Target, apolipoprotein M from Pseudocrenilabrinae: MFAILLTVLCLVSVSRSAPMACEKLVKPLEQFDFQNGTGRWSLVALSLKDRAIENALRSVLDYYSVAVDIQNSSYIRAERVADRCQYHHHDFTLEGHVLTPKMKNVNLTGTLFYTSCADCMVLTMHIKSPTYNTEHVYLLSRRRQLEQKEMEEFSDQVLCLSMPPPVVLDPKTEFCPVETANQQTDQRTIEVP

Starting nanobody, numbered sequentially along the chain: QVQLVESGGGLVQAGGSLRLSCVVSGSVFGLLFIGWYRQAPGKQRELVAAIITGGRLKYVDSVKGRFTISKDNAKKTVYLQMNSLKPEDTADYFCNLFIRGYFPKLVWGQGTQVTVSS

Co-folded model of the target and the binder:
């Protein structure tokens, strides 16, 4: 009985710390102030479940950057690989902490989460199509590089969400220029450089 | 639907050469790179060489100076010229697209076997 109680107390102490810390870290954000949300955000880090995709992404980090330009109920994801940019446009709705981008043939459901970083956003995205069903977690910020404490919080957060350790983008890579609102890129055929 | 078809594998003596081809059919949105991976039995699939969108080339250290990746846009074909082949290069070789469209994903071919005998 005493040895069982000590074992339970040790496990409960560790479990109580982890569940309580996780409960805070996985608390959905109640309201996002979109007046402060407009403009350019940097993708600082992400977590994704597919190890092959993670490894492919790690192989291009020194050539890769992502900026997200938010405007009212739309955003433009500006992806740079080496000296080339591609711009992806999405309208979205936001209801509380639920962000729903508009996309053909793919169901996207985003959830905004707590962060102690005032100029950050933490967003999960559940991606479901007939051939693809996965989840990503994104860390966006006005800054390209965050303090160690802020990155540790995000790492703990993705662990609480049962996601792999983050991939951290290189803050030294150039961003794509901001795209004008009237310029859109049609889908490309095979681009073989 | 995007399809990748590899060819050019086979048996070759150490020190020899092979040229792999990958023909891409269908439409691709948001290509980040196209390249070659390999997988030896019991090992993880590893990147060998890639052409990154914008033209930059990447090679794993073990093939630098021996392998050359190239492309022919008119034929929608990517090549891997493999020179000075070693037994350690024995593997299934897979053509691959890394697509950055709305979300990242990988598209694979069925592979072509390369066997390098001593």

All structures and binding effects here are model predictions, and experiments might show otherwise.

## Trial 1

Binder Gly26, in CDR1, has no steady target contact. Would p.Gly26Glu be worth keeping?

Prediction: No, binding declines, and the starting design remains the incumbent. The variant cannot be placed reliably on the target, so contacts offer no explanation.

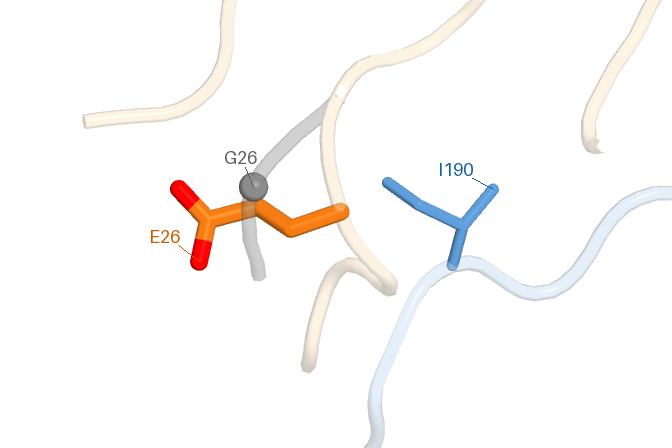
The p.Gly26Glu variant overlaid on the earlier pose near target Ile190, with the old residue gray, the new orange and target residues blue. In every panel, a dashed line is a polar contact in that particular model; only those that persist from model to model count as bonds in the text.

## Trial 2

Binder Phe33, in CDR1, rests against the target's helical Ala56 and Val60. Does p.Phe33Tyr damage binding?

Prediction: It doesn't; binding improves, and this becomes the incumbent. Tyr33 keeps both contacts. Binder Leu32 gains target Val60, while target Arg77 trades a hydrogen bond with binder Gly101 for packing with Tyr102. The ring apparently preserves the fit, though the hydroxyl's role is unclear.

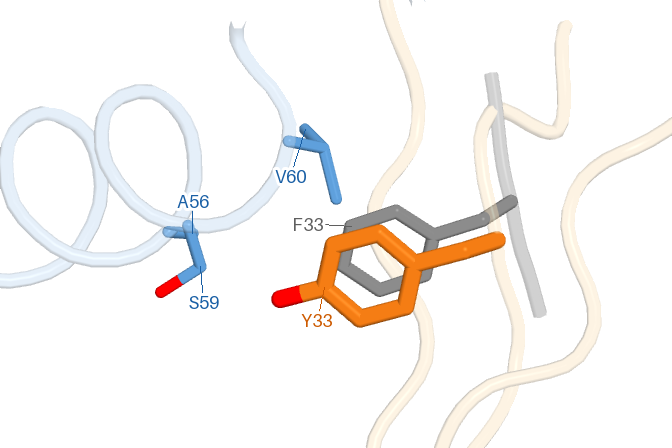
The p.Phe33Tyr replacement beside target Ala56, Ser59 and Val60.

## Trial 3

Binder Ile52, in CDR2, touches target Tyr63. What is the verdict on p.Ile52Tyr?

Prediction: Detrimental, so the incumbent stays. Tyr52 meets target Val60 instead. Despite gains, including a salt bridge from binder Arg56 to target Asp62, binder Leu32, Tyr33 and Lys58 lose contacts. The larger ring probably crowds its neighbors.

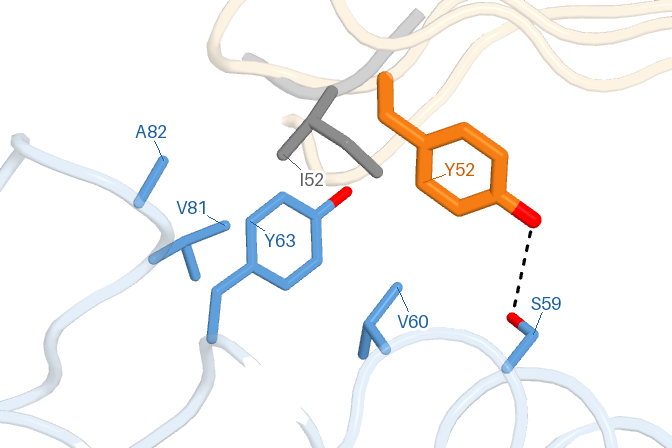
The p.Ile52Tyr replacement among target Val60, Tyr63 and Val81.

## Trial 4

Binder Arg100, in CDR3, forms a salt bridge with target Glu79, hydrogen-bonds to Gln86 and touches Val81. Would p.Arg100Asn be worth adopting?

Prediction: Yes, binding improves, and it is kept. Asn100 hydrogen-bonds to target Tyr64 and Glu79. Its backbone and Gly101's bond to target Arg77, and binder Leu31's backbone bonds to target Gln86. A short polar side chain seems to permit a network that outweighs the salt bridge.

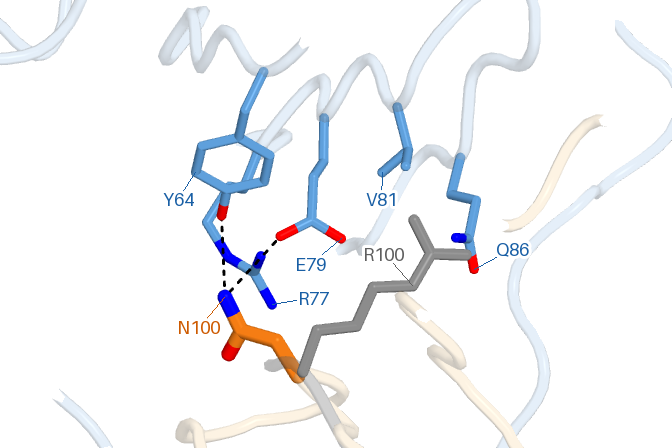
The p.Arg100Asn replacement with target Tyr64, Arg77, Glu79 and Gln86.

## Trial 5

Binder Lys105, in CDR3, only grazes target Ile53. Does p.Lys105Pro harm binding?

Prediction: It does; binding suffers severely, and the incumbent stands. No dependable pose emerges. Proline restricts the backbone and removes its amide hydrogen, which may distort this loop.

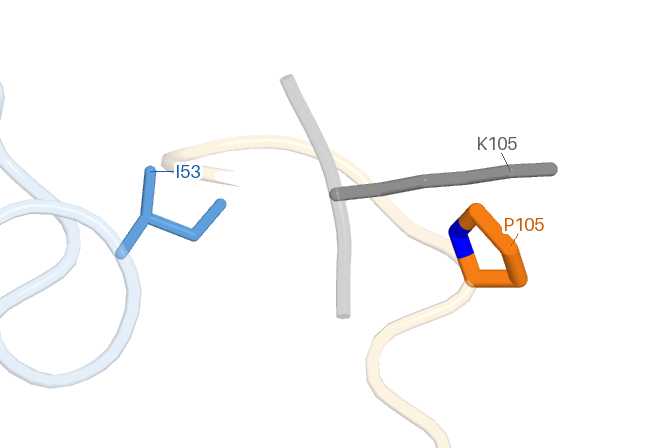
The p.Lys105Pro variant overlaid on the earlier pose near target Ile53.

## Trial 6

Binder Lys58, in CDR2, hydrogen-bonds to the backbone of target Ser59. Verdict on p.Lys58Trp?

Prediction: Neutral, and it is not adopted. Trp58 merely brushes target Ser59 and Tyr63, while binder Ile52 gains target Val60. The lysine's bond appears dispensable.

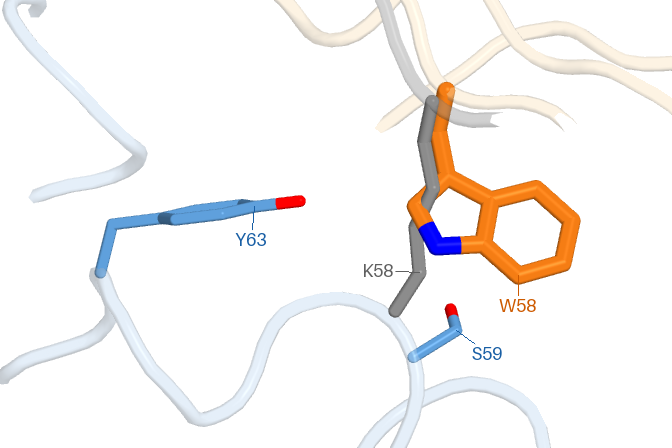
The p.Lys58Trp replacement beside target Ser59 and Tyr63.

## Trial 7

Binder Val28, in CDR1, skims target Thr189 and Glu191, and binder Thr53, in CDR2, lies against target Arg84. Would p.Val28Asn + p.Thr53Asp be worth keeping?

Prediction: No, binding declines sharply, and both are dropped. An aspartate near arginine might look attractive, but there is no trustworthy pose to interpret, and neither replacement can be singled out.

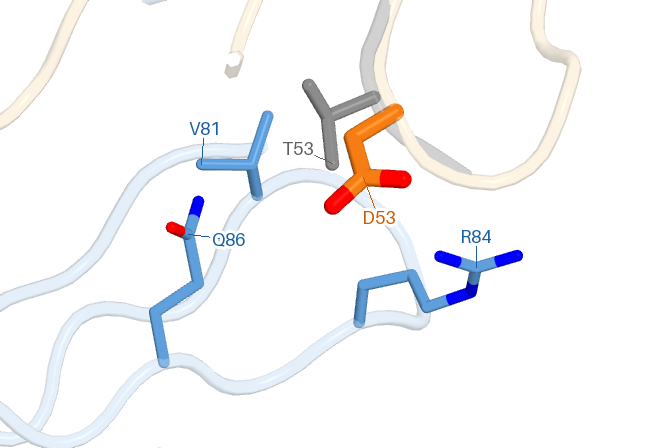
The p.Thr53Asp replacement overlaid on the earlier pose near target Val81, Arg84 and Gln86.

## Trial 8

Binder Leu32 touches target Tyr64 and Glu79, Arg56 touches target Tyr63, and Lys58 bonds to target Ser59. Binder Pro104 contacts target Ile53, Tyr132 and His136. Does p.Leu32Val + p.Arg56Leu + p.Lys58Tyr + p.Pro104Asn, spanning all three CDRs, damage binding?

Prediction: It does; binding suffers greatly, and the incumbent stays. Without a reliable pose, this trial alone cannot locate the cause.

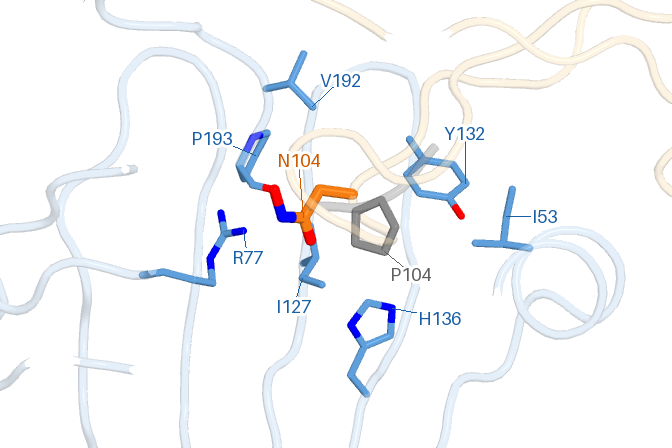
The p.Pro104Asn replacement with target Ile53, Tyr132 and His136.

## Trial 9

Binder Pro104, in CDR3, nestles against target Ile53 and His136, its backbone hydrogen-bonding to Tyr132. What is the verdict on p.Pro104Asn alone?

Prediction: Strongly detrimental, so it is discarded. Asn104 exchanges those contacts for a hydrogen bond to target Tyr64. A polar amide probably suits the nonpolar surface around Ile53 poorly. This replacement could account for the previous decline, though that does not clear its companions.

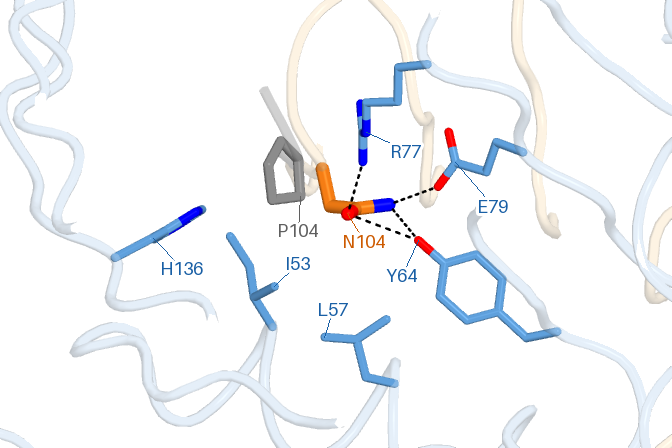
The p.Pro104Asn replacement among target Ile53, Tyr64, Arg77 and His136.

## Trial 10

In CDR3, binder Tyr102 leans on target His90 and Met103, while Pro104 contacts target Ile53, Tyr132 and His136. Would p.Tyr102Ala + p.Pro104Leu be worth adopting?

Prediction: Yes, binding improves, and both join the incumbent. Ala102 retains target Met103, and Leu104 sits against target Leu48 and Ile53. Leucine plausibly fits this hydrophobic patch where asparagine does not, although the gain belongs to the pair.

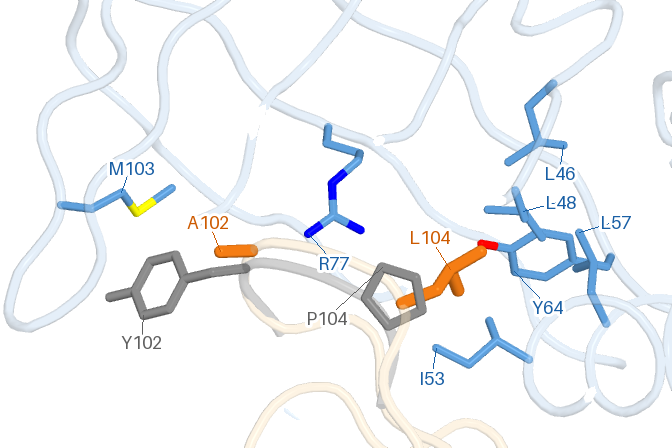
The p.Tyr102Ala + p.Pro104Leu replacements with target Leu48, Ile53 and Met103.

## Trial 11

Binder Arg56, in CDR2, lies against target Tyr63. Does p.Arg56Pro impair binding?

Prediction: It doesn't; binding improves, and proline is carried forward. Pro56 keeps the Tyr63 contact, and a hydrogen bond appears between the backbones of binder Gly54 and target Asp83. Proline may hold this loop in a favorable shape.

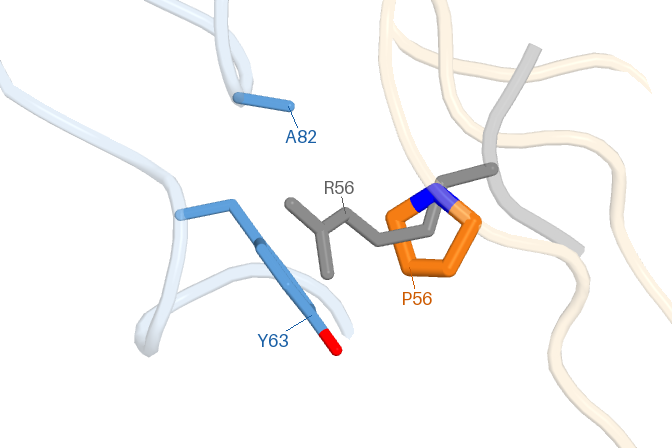
The p.Arg56Pro replacement beside target Tyr63 and Ala82.

## Trial 12

Binder Leu31, in CDR1, hydrogen-bonds through its backbone to target Gln86. Verdict on p.Leu31Tyr?

Prediction: Neutral, leaving the incumbent unchanged. Tyr31 reaches Ile190 and Val192 in the target's C-terminal tail, which binder Ser27, Val28 and Phe29 also engage. The Gln86 bond disappears, and binder Leu32, Tyr33 and Ile52 lose contacts, so gains and losses may cancel.

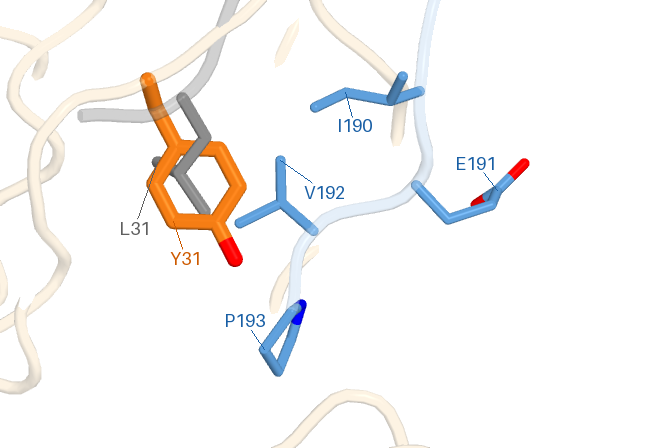
The p.Leu31Tyr replacement along target Ile190, Glu191, Val192 and Pro193.

## Trial 13

Binder Pro56 rests on target Tyr63. Would p.Pro56Trp be worth keeping?

Prediction: No, binding declines, and proline stays. Trp56 touches target Ala82 instead, and the bond between binder Gly54 and target Asp83 is lost. This suggests that loop shape matters more here than bulk.

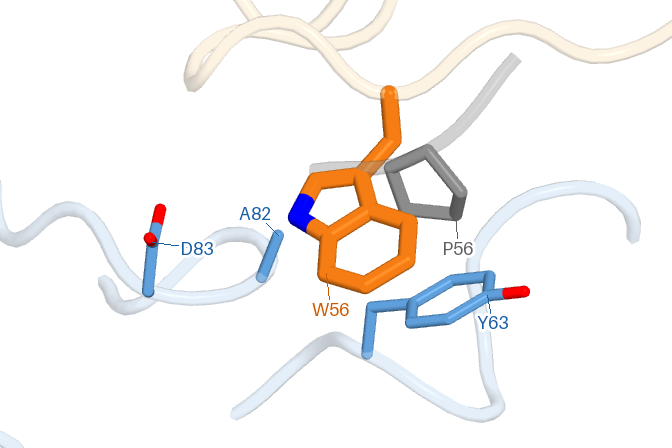
The p.Pro56Trp replacement near target Tyr63, Ala82 and Asp83.

## Trial 14

Binder Gly30, in CDR1, grazes target Gln86 and His88. In CDR3, Leu97 has no steady partner, Asn100 hydrogen-bonds to target Tyr64, Arg77, Glu79 and His88, and Leu106 covers target Ala52, Ile53 and Ala56. Does p.Gly30Asn + p.Leu97Tyr + p.Asn100Lys + p.Leu106Tyr damage binding?

Prediction: It does; binding suffers heavily, and none is kept. The pose is uncertain. Disrupting Asn100's network or crowding the target helix could contribute, but the effects cannot be separated.

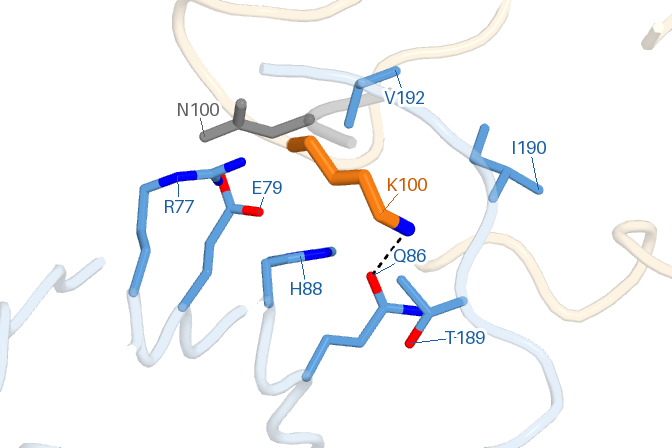
The p.Asn100Lys replacement with target Arg77, Glu79, Gln86 and His88.

## Trial 15

Binder Leu31 and Lys58 hydrogen-bond to target Gln86 and Ser59, respectively. Binder Thr53 touches target Arg84, and Phe103, in CDR3, meets target Val106, Ile127 and Tyr132. What is the verdict on p.Leu31Tyr + p.Thr53Ser + p.Lys58Leu + p.Phe103Tyr?

Prediction: Beneficial, and all four enter the incumbent. Tyr103 keeps the old ring's partners and adds target Met103 and Leu108. Tyr31 and its neighbors engage the tail, this time with the Gln86 bond intact. Ser53 and Leu58 make only glancing contact, and binder Gly54 loses its bond to target Asp83. Broader packing may outweigh the losses, but no single replacement can be credited.

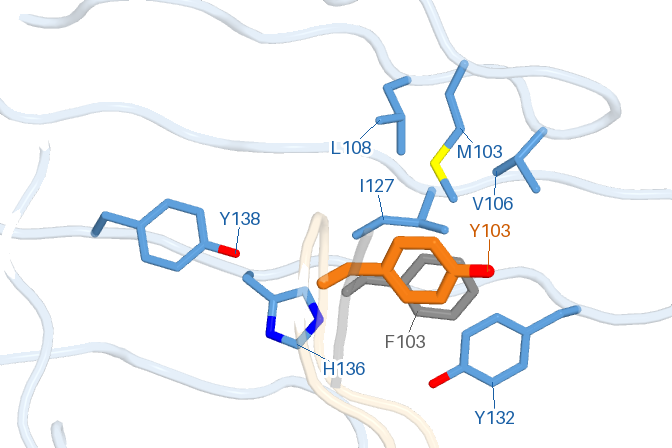
The p.Phe103Tyr replacement among target Met103, Val106, Leu108, Ile127 and Tyr132.

## Trial 16

Binder Leu97, in CDR3, now touches target Val192. Would p.Leu97Thr be worth adopting?

Prediction: No, binding declines steeply, and leucine stays. Thr97 has no lasting target contact, and binder Val24, Ser27 and Val28 lose contacts with the tail. Gains elsewhere do not compensate. The smaller, more polar threonine probably cannot hold the tail in place.

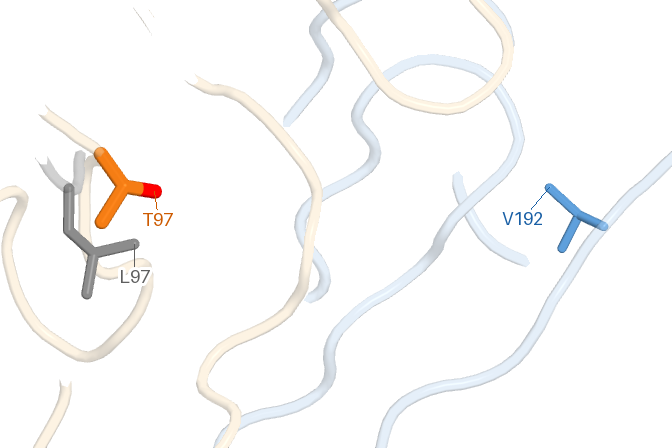
The p.Leu97Thr replacement beside target Val192.

## What does this target want from a binder?

The best design comes from trial 15: QVQLVESGGGLVQAGGSLRLSCVVSGSVFGYLYIGWYRQAPGKQRELVAAIISGGPLLYVDSVKGRFTISKDNAKKTVYLQMNSLKPEDTADYFCNLFINGAYLKLVWGQGTQVTVSS

It carries p.Leu31Tyr + p.Phe33Tyr + p.Thr53Ser + p.Arg56Pro + p.Lys58Leu + p.Arg100Asn + p.Tyr102Ala + p.Phe103Tyr + p.Pro104Leu. Its interface is confidently modelled, and its predicted binding is far better than the starting design's.

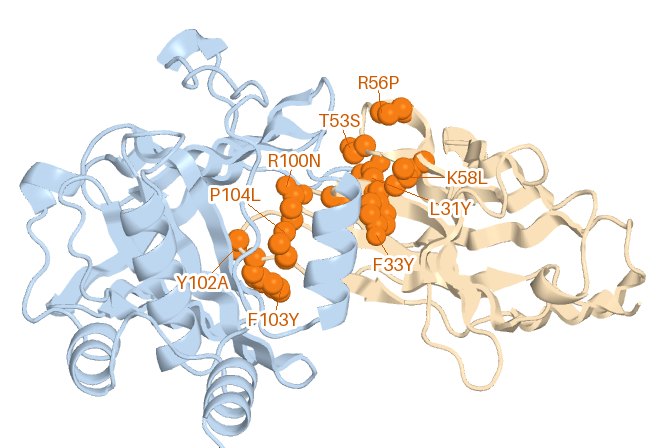
The final complex, with the target pale blue, the binder pale orange and side chains that differ from the start as orange spheres.

The predictions favor a largely hydrophobic CDR3 around a short polar residue. Binder Phe98, Leu104 and Leu106 cover the target helix around Ile53, aromatic Tyr103 fits the patch around target Ile127, and Asn100 and the Gly101 backbone hydrogen-bond among target Arg77, Glu79 and Gln86. Leucine at binder position 97 appears to secure the target's tail alongside CDR1.

Elsewhere they favor binder Tyr33 against target Val60, with compact, nonpolar Ile52 and Pro56 against target Tyr63. Binder position 58 seems more tolerant.

They argue against bulky aromatics at binder positions 52 and 56, glutamate at 26 and, most strongly, threonine at 97, asparagine at 104 and proline at 105.